Swapping side chains on a minibinder for an RlpA family lipoprotein

The target is the septal ring lytic transglycosylase RlpA family lipoprotein from Methylocystis hirsuta.

Target sequence: MAALHSPSRAGFNRVTGRRTDTWRMTPYLRSIPGAAFIGRAMRASFYGAGERLNRHTATGEVFNPRAMTAAHRTLPMGTRLQVCYRGCVVVRINDRGPAAWTGKALDLTAGAARAIGHPGDAYVQAAVVR

Starting binder sequence: QLYFSDLMKVFEQVLRRNGGEMPESFEDFARQFAELLAENGLPALSDEDLRQLFEFFRRNLEDDPEMFREVAAQ

Predicted starting complex, target first:
Amino acid sequence: MAALHSPSRAGFNRVTGRRTDTWRMTPYLRSIPGAAFIGRAMRASFYGAGERLNRHTATGEVFNPRAMTAAHRTLPMGTRLQVCYRGCVVVRINDRGPAAWTGKALDLTAGAARAIGHPGDAYVQAAVVR
Amino acid sequence: QLYFSDLMKVFEQVLRRNGGEMPESFEDFARQFAELLAENGLPALSDEDLRQLFEFFRRNLEDDPEMFREVAAQ
Repeated sequence: MAALHSPSRAGFNRVTGRRTDTWRMTPYLRSIPGAAFIGRAMRASFYGAGERLNRHTATGEVFNPRAMTAAHRTLPMGTRLQVCYRGCVVVRINDRGPAAWTGKALDLTAGAARAIGHPGDAYVQAAVVR
Repeated sequence: QLYFSDLMKVFEQVLRRNGGEMPESFEDFARQFAELLAENGLPALSDEDLRQLFEFFRRNLEDDPEMFREVAAQ
């Protein structure tokens, strides 16, 4: 459980910029000294595109499929991730899941997935940001 | 303009050319990645960017060996 993100936490770079337009290897996901990481690849899907809207997330919030939020099994609630595919957004972790047996590491809201052009099951680049 | 999705698709092509394996050296990776960028009509990358990609893909494949086999199958 803890091993799912322990090495990646050391590899995340807080220097990531606020650029959200195009992928640029040097502007915002520079490697951390000694680790040479520029974030992690996470297999992601999305939820809430046709699901019931009357549930609460693990933080007790009413689930909002349009919010820039995501589910992760072990990252601290409130963690902010810059997530990139065909563009980038910052999501806040506010829920648990997806289940380990799915092979997924991250569930985006439908709104977050739409914002980055995510196709429903693909790896994304994810980096913790402040 | 390059998206992370483009980088993944080009890397999938690199893996296919190398029997599903990461190229052993940066030089082989960089040559193949740059060639495939051009073949796909995508912008060229600097050597610095290519080295960061080499390390990114190498480390992530080591951490999740199934990652790129799933992508390559698509």

Every structure and every effect on binding described here is computed, not measured in an experiment.

The first mutant is L2Q/R59A/D64N. In the starting binder, loop residue L2 grazes the target's T22 and W23, R59 on helix 3 has no steady partner, and loop residue D64 hydrogen-bonds to target Y123. The modelled interaction gets much weaker, and the binder cannot be placed reliably. Trading D64's carboxylate for a neutral amide may weaken its hydrogen bond, but the other swaps could also be responsible.

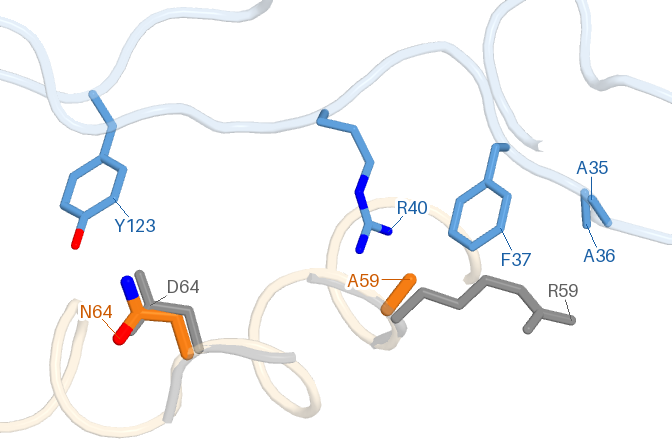
D64N and R59A on the earlier pose near target F37, R40 and Y123, with old side chains gray, new ones orange and target residues blue. Dashes in these pictures mark polar contacts in a single prediction; only those that persist from model to model count as bonds in the text.

Next comes Y3T/N60F/M67Y. Loop residue Y3 rests against target R86. N60, on helix 3, touches target A41 and hydrogen-bonds to its backbone, while M67, on helix 4, lies against target A41 and Y123. The result is a far weaker modelled interaction with no trustworthy pose. One plausible cost is that phenylalanine cannot make asparagine's side-chain hydrogen bond.

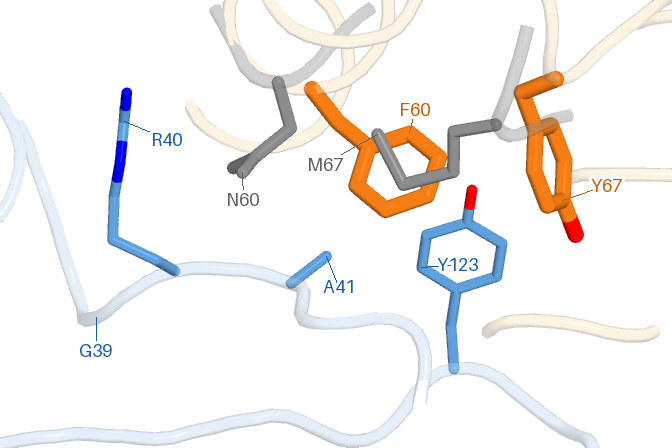
N60F and M67Y on the earlier pose, beside target R40, A41 and Y123.

M67L changes only that methionine over target A41 and Y123. The modelled interaction gets stronger, and this mutant becomes the incumbent, the design on which further swaps are made. L67 packs against target Y123 and hydrogen-bonds to it through its own backbone. The binder shifts, bringing its F68 onto target A41 and Y123, while N60 loses its packing with A41 and D64 its bond to Y123. Shorter, branched leucine may let helix 4 seat more snugly.

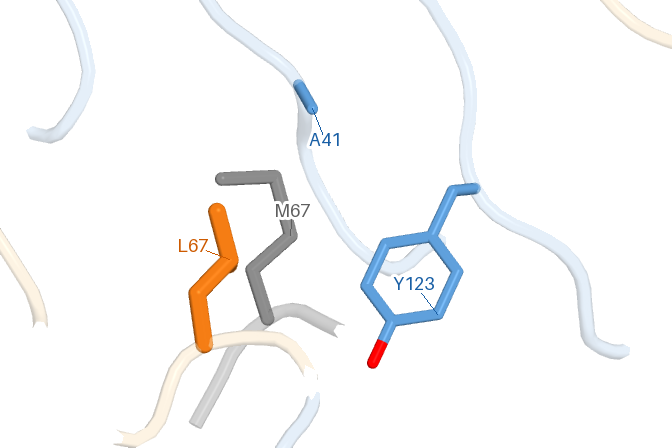
M67L with target A41 and Y123, the old binder laid onto the new pose.

Y3T/Q52K/N60L alters the tyrosine on target R86, a helix 3 glutamine on target F37, and the asparagine that now touches target R40 while still bonding to the A41 backbone. The modelled interaction weakens sharply, leaving no dependable pose. Leucine, like phenylalanine before it, lacks a polar group for that bond, though neither mutant isolates position 60.

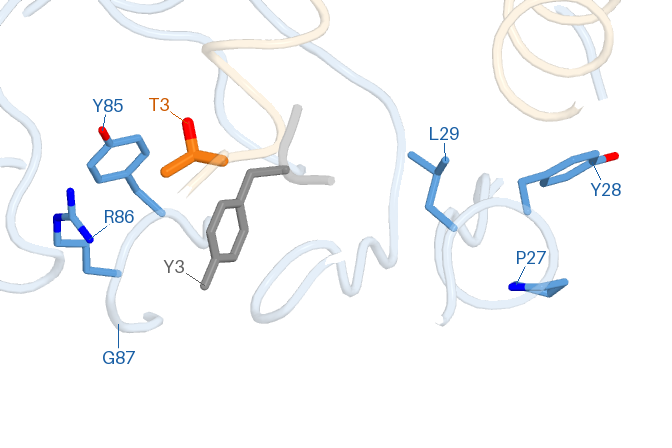
Y3T near target Y85, R86 and G87.

In E12R/Q52L/L53H, the old E12 on helix 1 only brushes target Y123, while Q52 and L53 both lean on target F37. This mutant's modelled interaction is much weaker than the incumbent's, and its placement is uncertain. Polar histidine may suit the phenyl ring less well than leucine does, or the charge reversal at position 12 may be to blame.

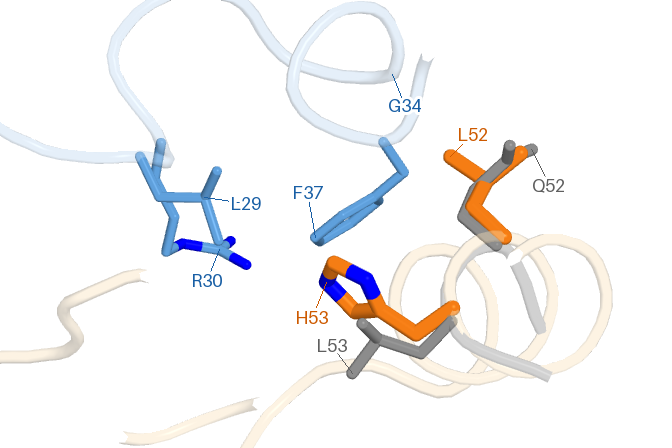
L53H and Q52L on the earlier pose, near target L29, R30 and F37.

S5V/F56A/L67W reaches across three helices. S5 touches target Y85 and shares a backbone hydrogen bond with it, F56 covers target F37, R40 and A41, and L67 sits on target Y123. The modelled interaction becomes far weaker, with no reliable pose. Alanine probably leaves a hollow where the F56 ring lay, and tryptophan may be too bulky for leucine's place.

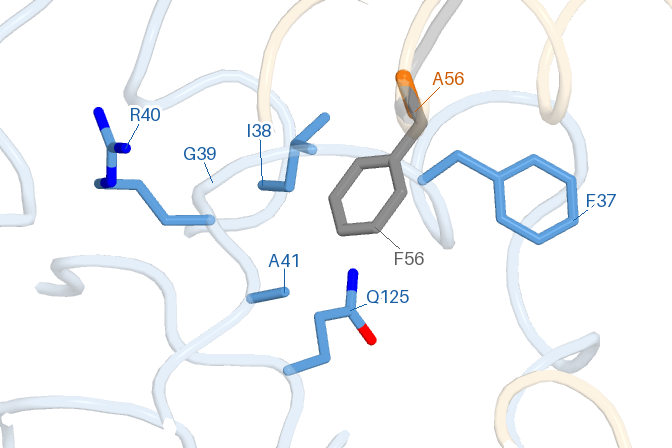
F56A on the earlier pose, facing target F37, R40, A41 and Q125.

L2K/R58W/L67A replaces a leucine that skims target L29 and R30, a helix 3 arginine with no steady contact, and the leucine on target Y123. A large weakening of the modelled interaction follows. In a shifted pose, K2 meets target P27 and W58 meets target F12, but binder F4 stops packing against target Y85. A67 keeps the backbone hydrogen bond to Y123 and loses the packing, which hints that the side chain's size matters, although the companion swaps cloud the comparison.

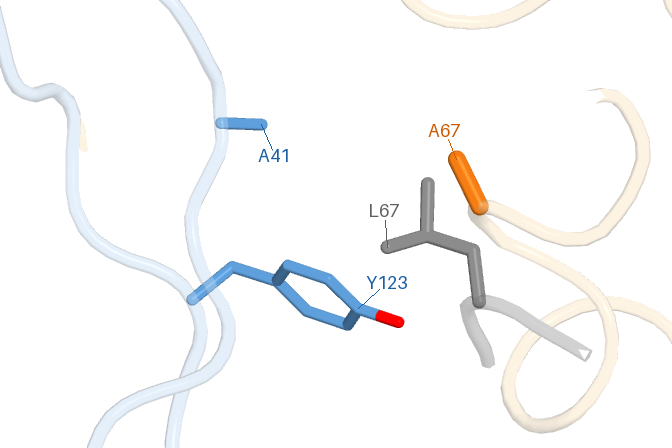
L67A beside target A41 and Y123.

With Y3V/L53Q/F68I, the outgoing residues touch target R86, target F37, and the target's A41 and Y123, respectively. The modelled interaction gets weaker, and the binder adopts a different pose. Q53 hydrogen-bonds to target Q125 and the backbone of target G39, V3 just reaches target W23, and I68 has no stable contact. The new polar bonds apparently do not make up for the lost aromatic packing.

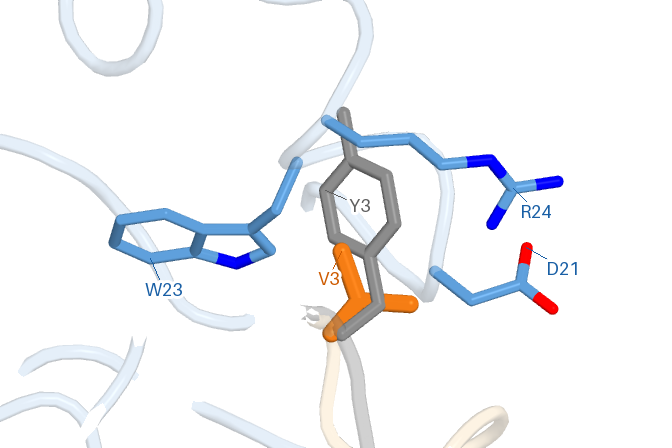
Y3V near target D21, W23 and R24, the old binder laid onto the new pose.

Q52N takes a single methylene out of the glutamine lying against target F37. The modelled interaction is far weaker, and no clear pose emerges. The shorter amide might fail to reach the ring in this setting, but there are no reliable contacts to support that explanation.

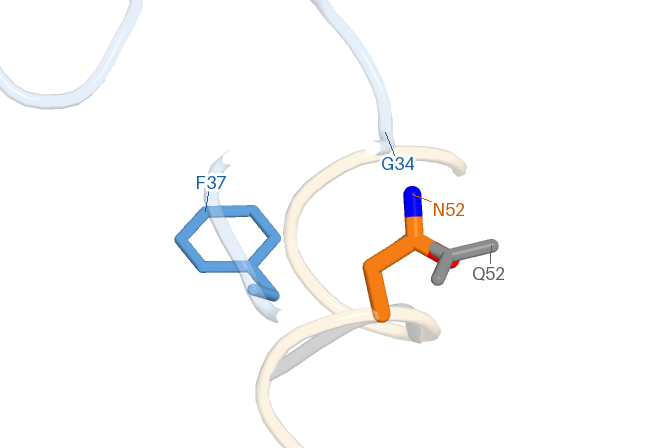
Q52N on the earlier pose, with target G34 and F37.

Y3Q/D63H/F68L involves the tyrosine on target R86, the helix 3 aspartate that packs and forms a salt bridge with target R40, and the phenylalanine on target A41 and Y123. The modelled interaction weakens greatly. The binder sits differently, with Q3 on target P27 and Y28, H63 grazing target D121, and L68 without a steady partner. Mostly neutral histidine is a poor stand-in for an acid beside arginine, which probably contributes.

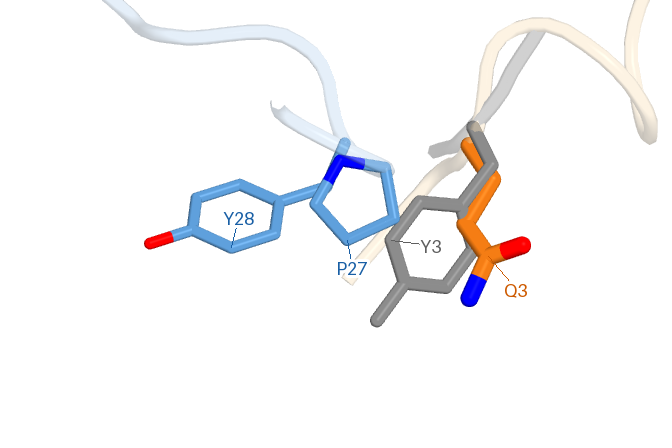
Y3Q with target P27 and Y28, the old binder laid onto the new pose.

R59M swaps a helix 3 arginine that makes only glancing contact with target F37. The modelled interaction is essentially unchanged, so the incumbent stays. M59 finds no steady partner, and a shift in pose costs binder F4 its packing on target Y85. The arginine seems to add little to the interface.

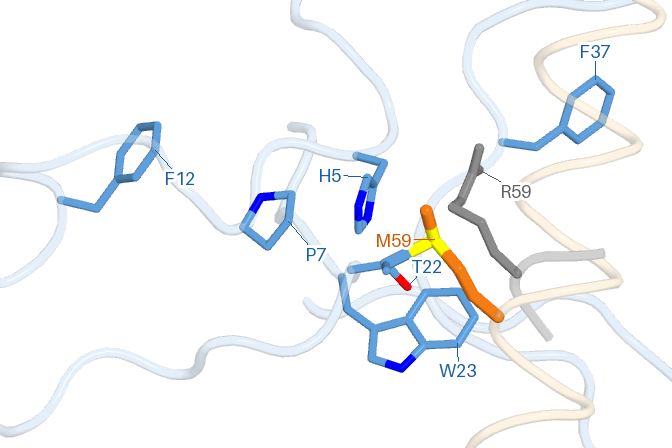
R59M with target F12, W23 and F37.

In Y3H/L7F/A38R, the old Y3 touches target R86, L7 on helix 1 nestles against target L29 and F37, and A38 on helix 2 has no regular contact. The modelled interaction comes out much weaker, without a credible pose. Phenylalanine could crowd L7's hydrophobic neighbours, and histidine offers arginine a smaller ring than tyrosine does.

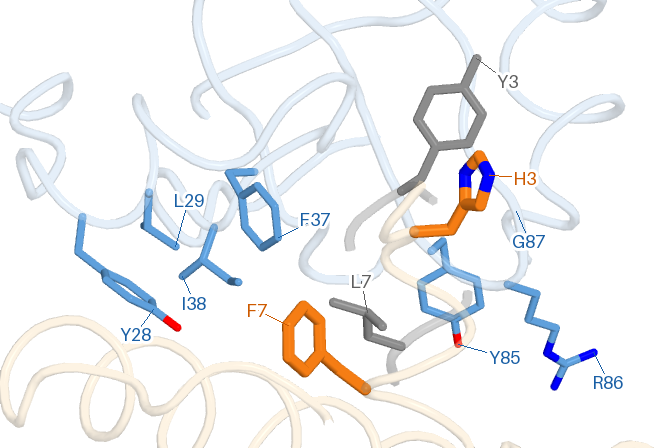
L7F and Y3H among target L29, F37, Y85 and R86.

E12D keeps the charge but shortens the helix 1 glutamate that brushes target Y123. The modelled interaction gets far weaker. D12 has no steady contact, the pose shifts, and binder L67 loses its backbone hydrogen bond to Y123. Aspartate is a poorer helix former than glutamate, so the effect may be indirect, acting through the binder's shape.

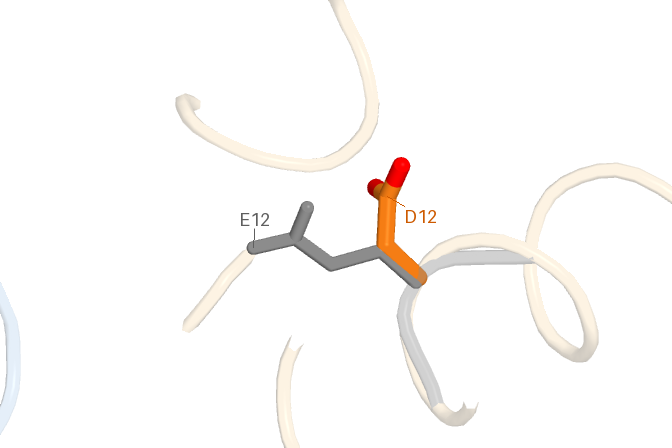
E12D, with the old binder laid onto the new pose and no target residue close enough to draw.

F4Y/F56V/F68L changes three phenylalanines. F4, on helix 1, lies among target L29, Y85, V124 and Q125 and pairs its backbone with that of Y85. F56 covers target F37, R40 and A41, and F68 touches target A41 and Y123. Here the modelled interaction is much weaker and the pose unresolved. The smaller side chains probably cover less of the target's strands, and the added hydroxyl at position 4 may be hard to accommodate.

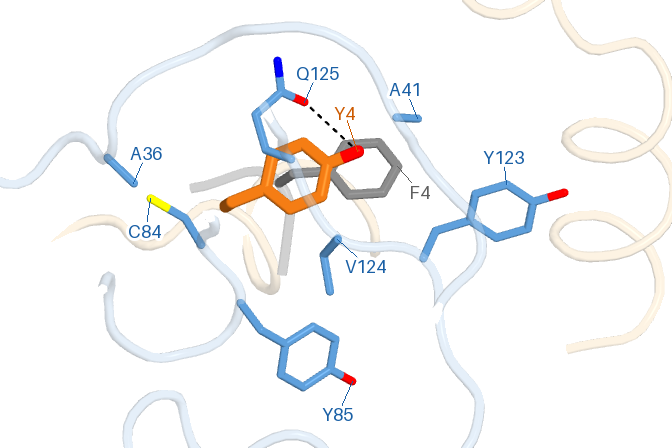
F4Y with target Y85, Y123, V124 and Q125.

Y3T/D63P/E70R alters the tyrosine on target R86 along with two salt-bridging acids: D63, paired with target R40, and E70 on helix 4, paired with target R43. The modelled interaction weakens steeply, and the binder has no convincing placement. Proline removes a charge and may distort helix 3, while R70 would be expected to repel R43.

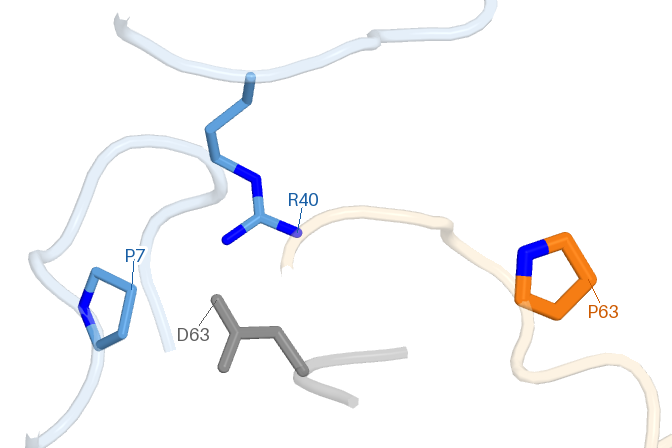
D63P on the earlier pose, near target P7 and R40.

Q52N/L53I/D63E stays within helix 3, where Q52 and L53 rest on target F37 and D63 pairs with target R40. The modelled interaction grows stronger, making this mutant the incumbent. E63 keeps both the packing and the salt bridge with R40, while N52 and I53 have no steady target contact. Glutamate's longer reach and greater comfort in a helix may help, but no swap can be credited individually. Q52N is very damaging alone, so its effect appears to depend on its companions, in a way the contacts do not explain.

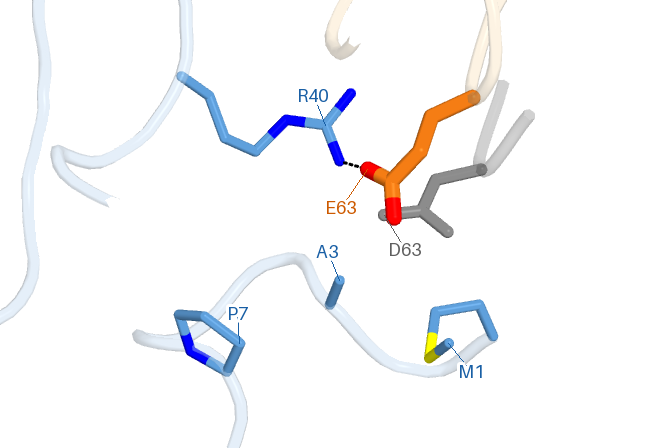
D63E near target P7 and R40.

The best design overall carries Q52N/L53I/D63E/M67L. Its modelled interaction is far stronger than the starting binder's, and its interface is predicted with confidence.

Final binder sequence: QLYFSDLMKVFEQVLRRNGGEMPESFEDFARQFAELLAENGLPALSDEDLRNIFEFFRRNLEEDPELFREVAAQ

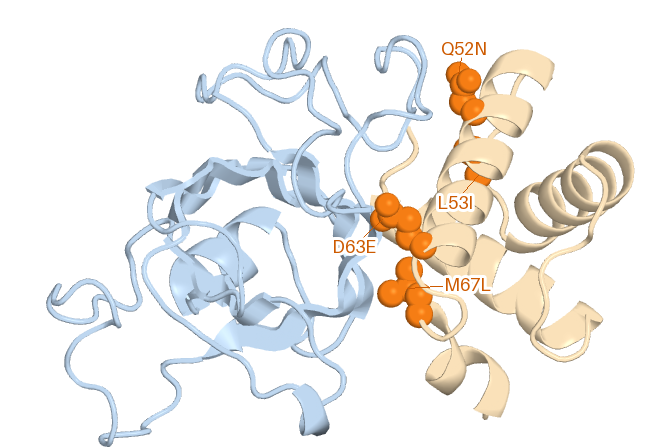
The whole final complex, with the target pale blue, the binder pale orange and side chains that differ from the start as orange spheres.

The predictions favor a binder that covers the target's strands around A41 and Y123 to Q125 with hydrophobic side chains: F4, M8, F56, L67 and F68. The clearest preference is for leucine over methionine at binder position 67, since that swap is tested alone. Beside this patch, binder Y3 lays its ring against target R86, and F4 and S5 pair their backbones with target Y85. The favored polar residues are an amide at position 60 for the backbone of target A41, and acids at 63 and 70 for target R40 and R43. Contact with target F37 appears dispensable.

The predictions argue against shrinking the aromatics at binder positions 3, 56 and 68, putting a tiny or aromatic residue at 67, making 60 hydrophobic, or giving up the acids at 63 and 70, although all of these warnings come from combined swaps. They also disfavor aspartate at 12, and asparagine at 52 when it is introduced alone.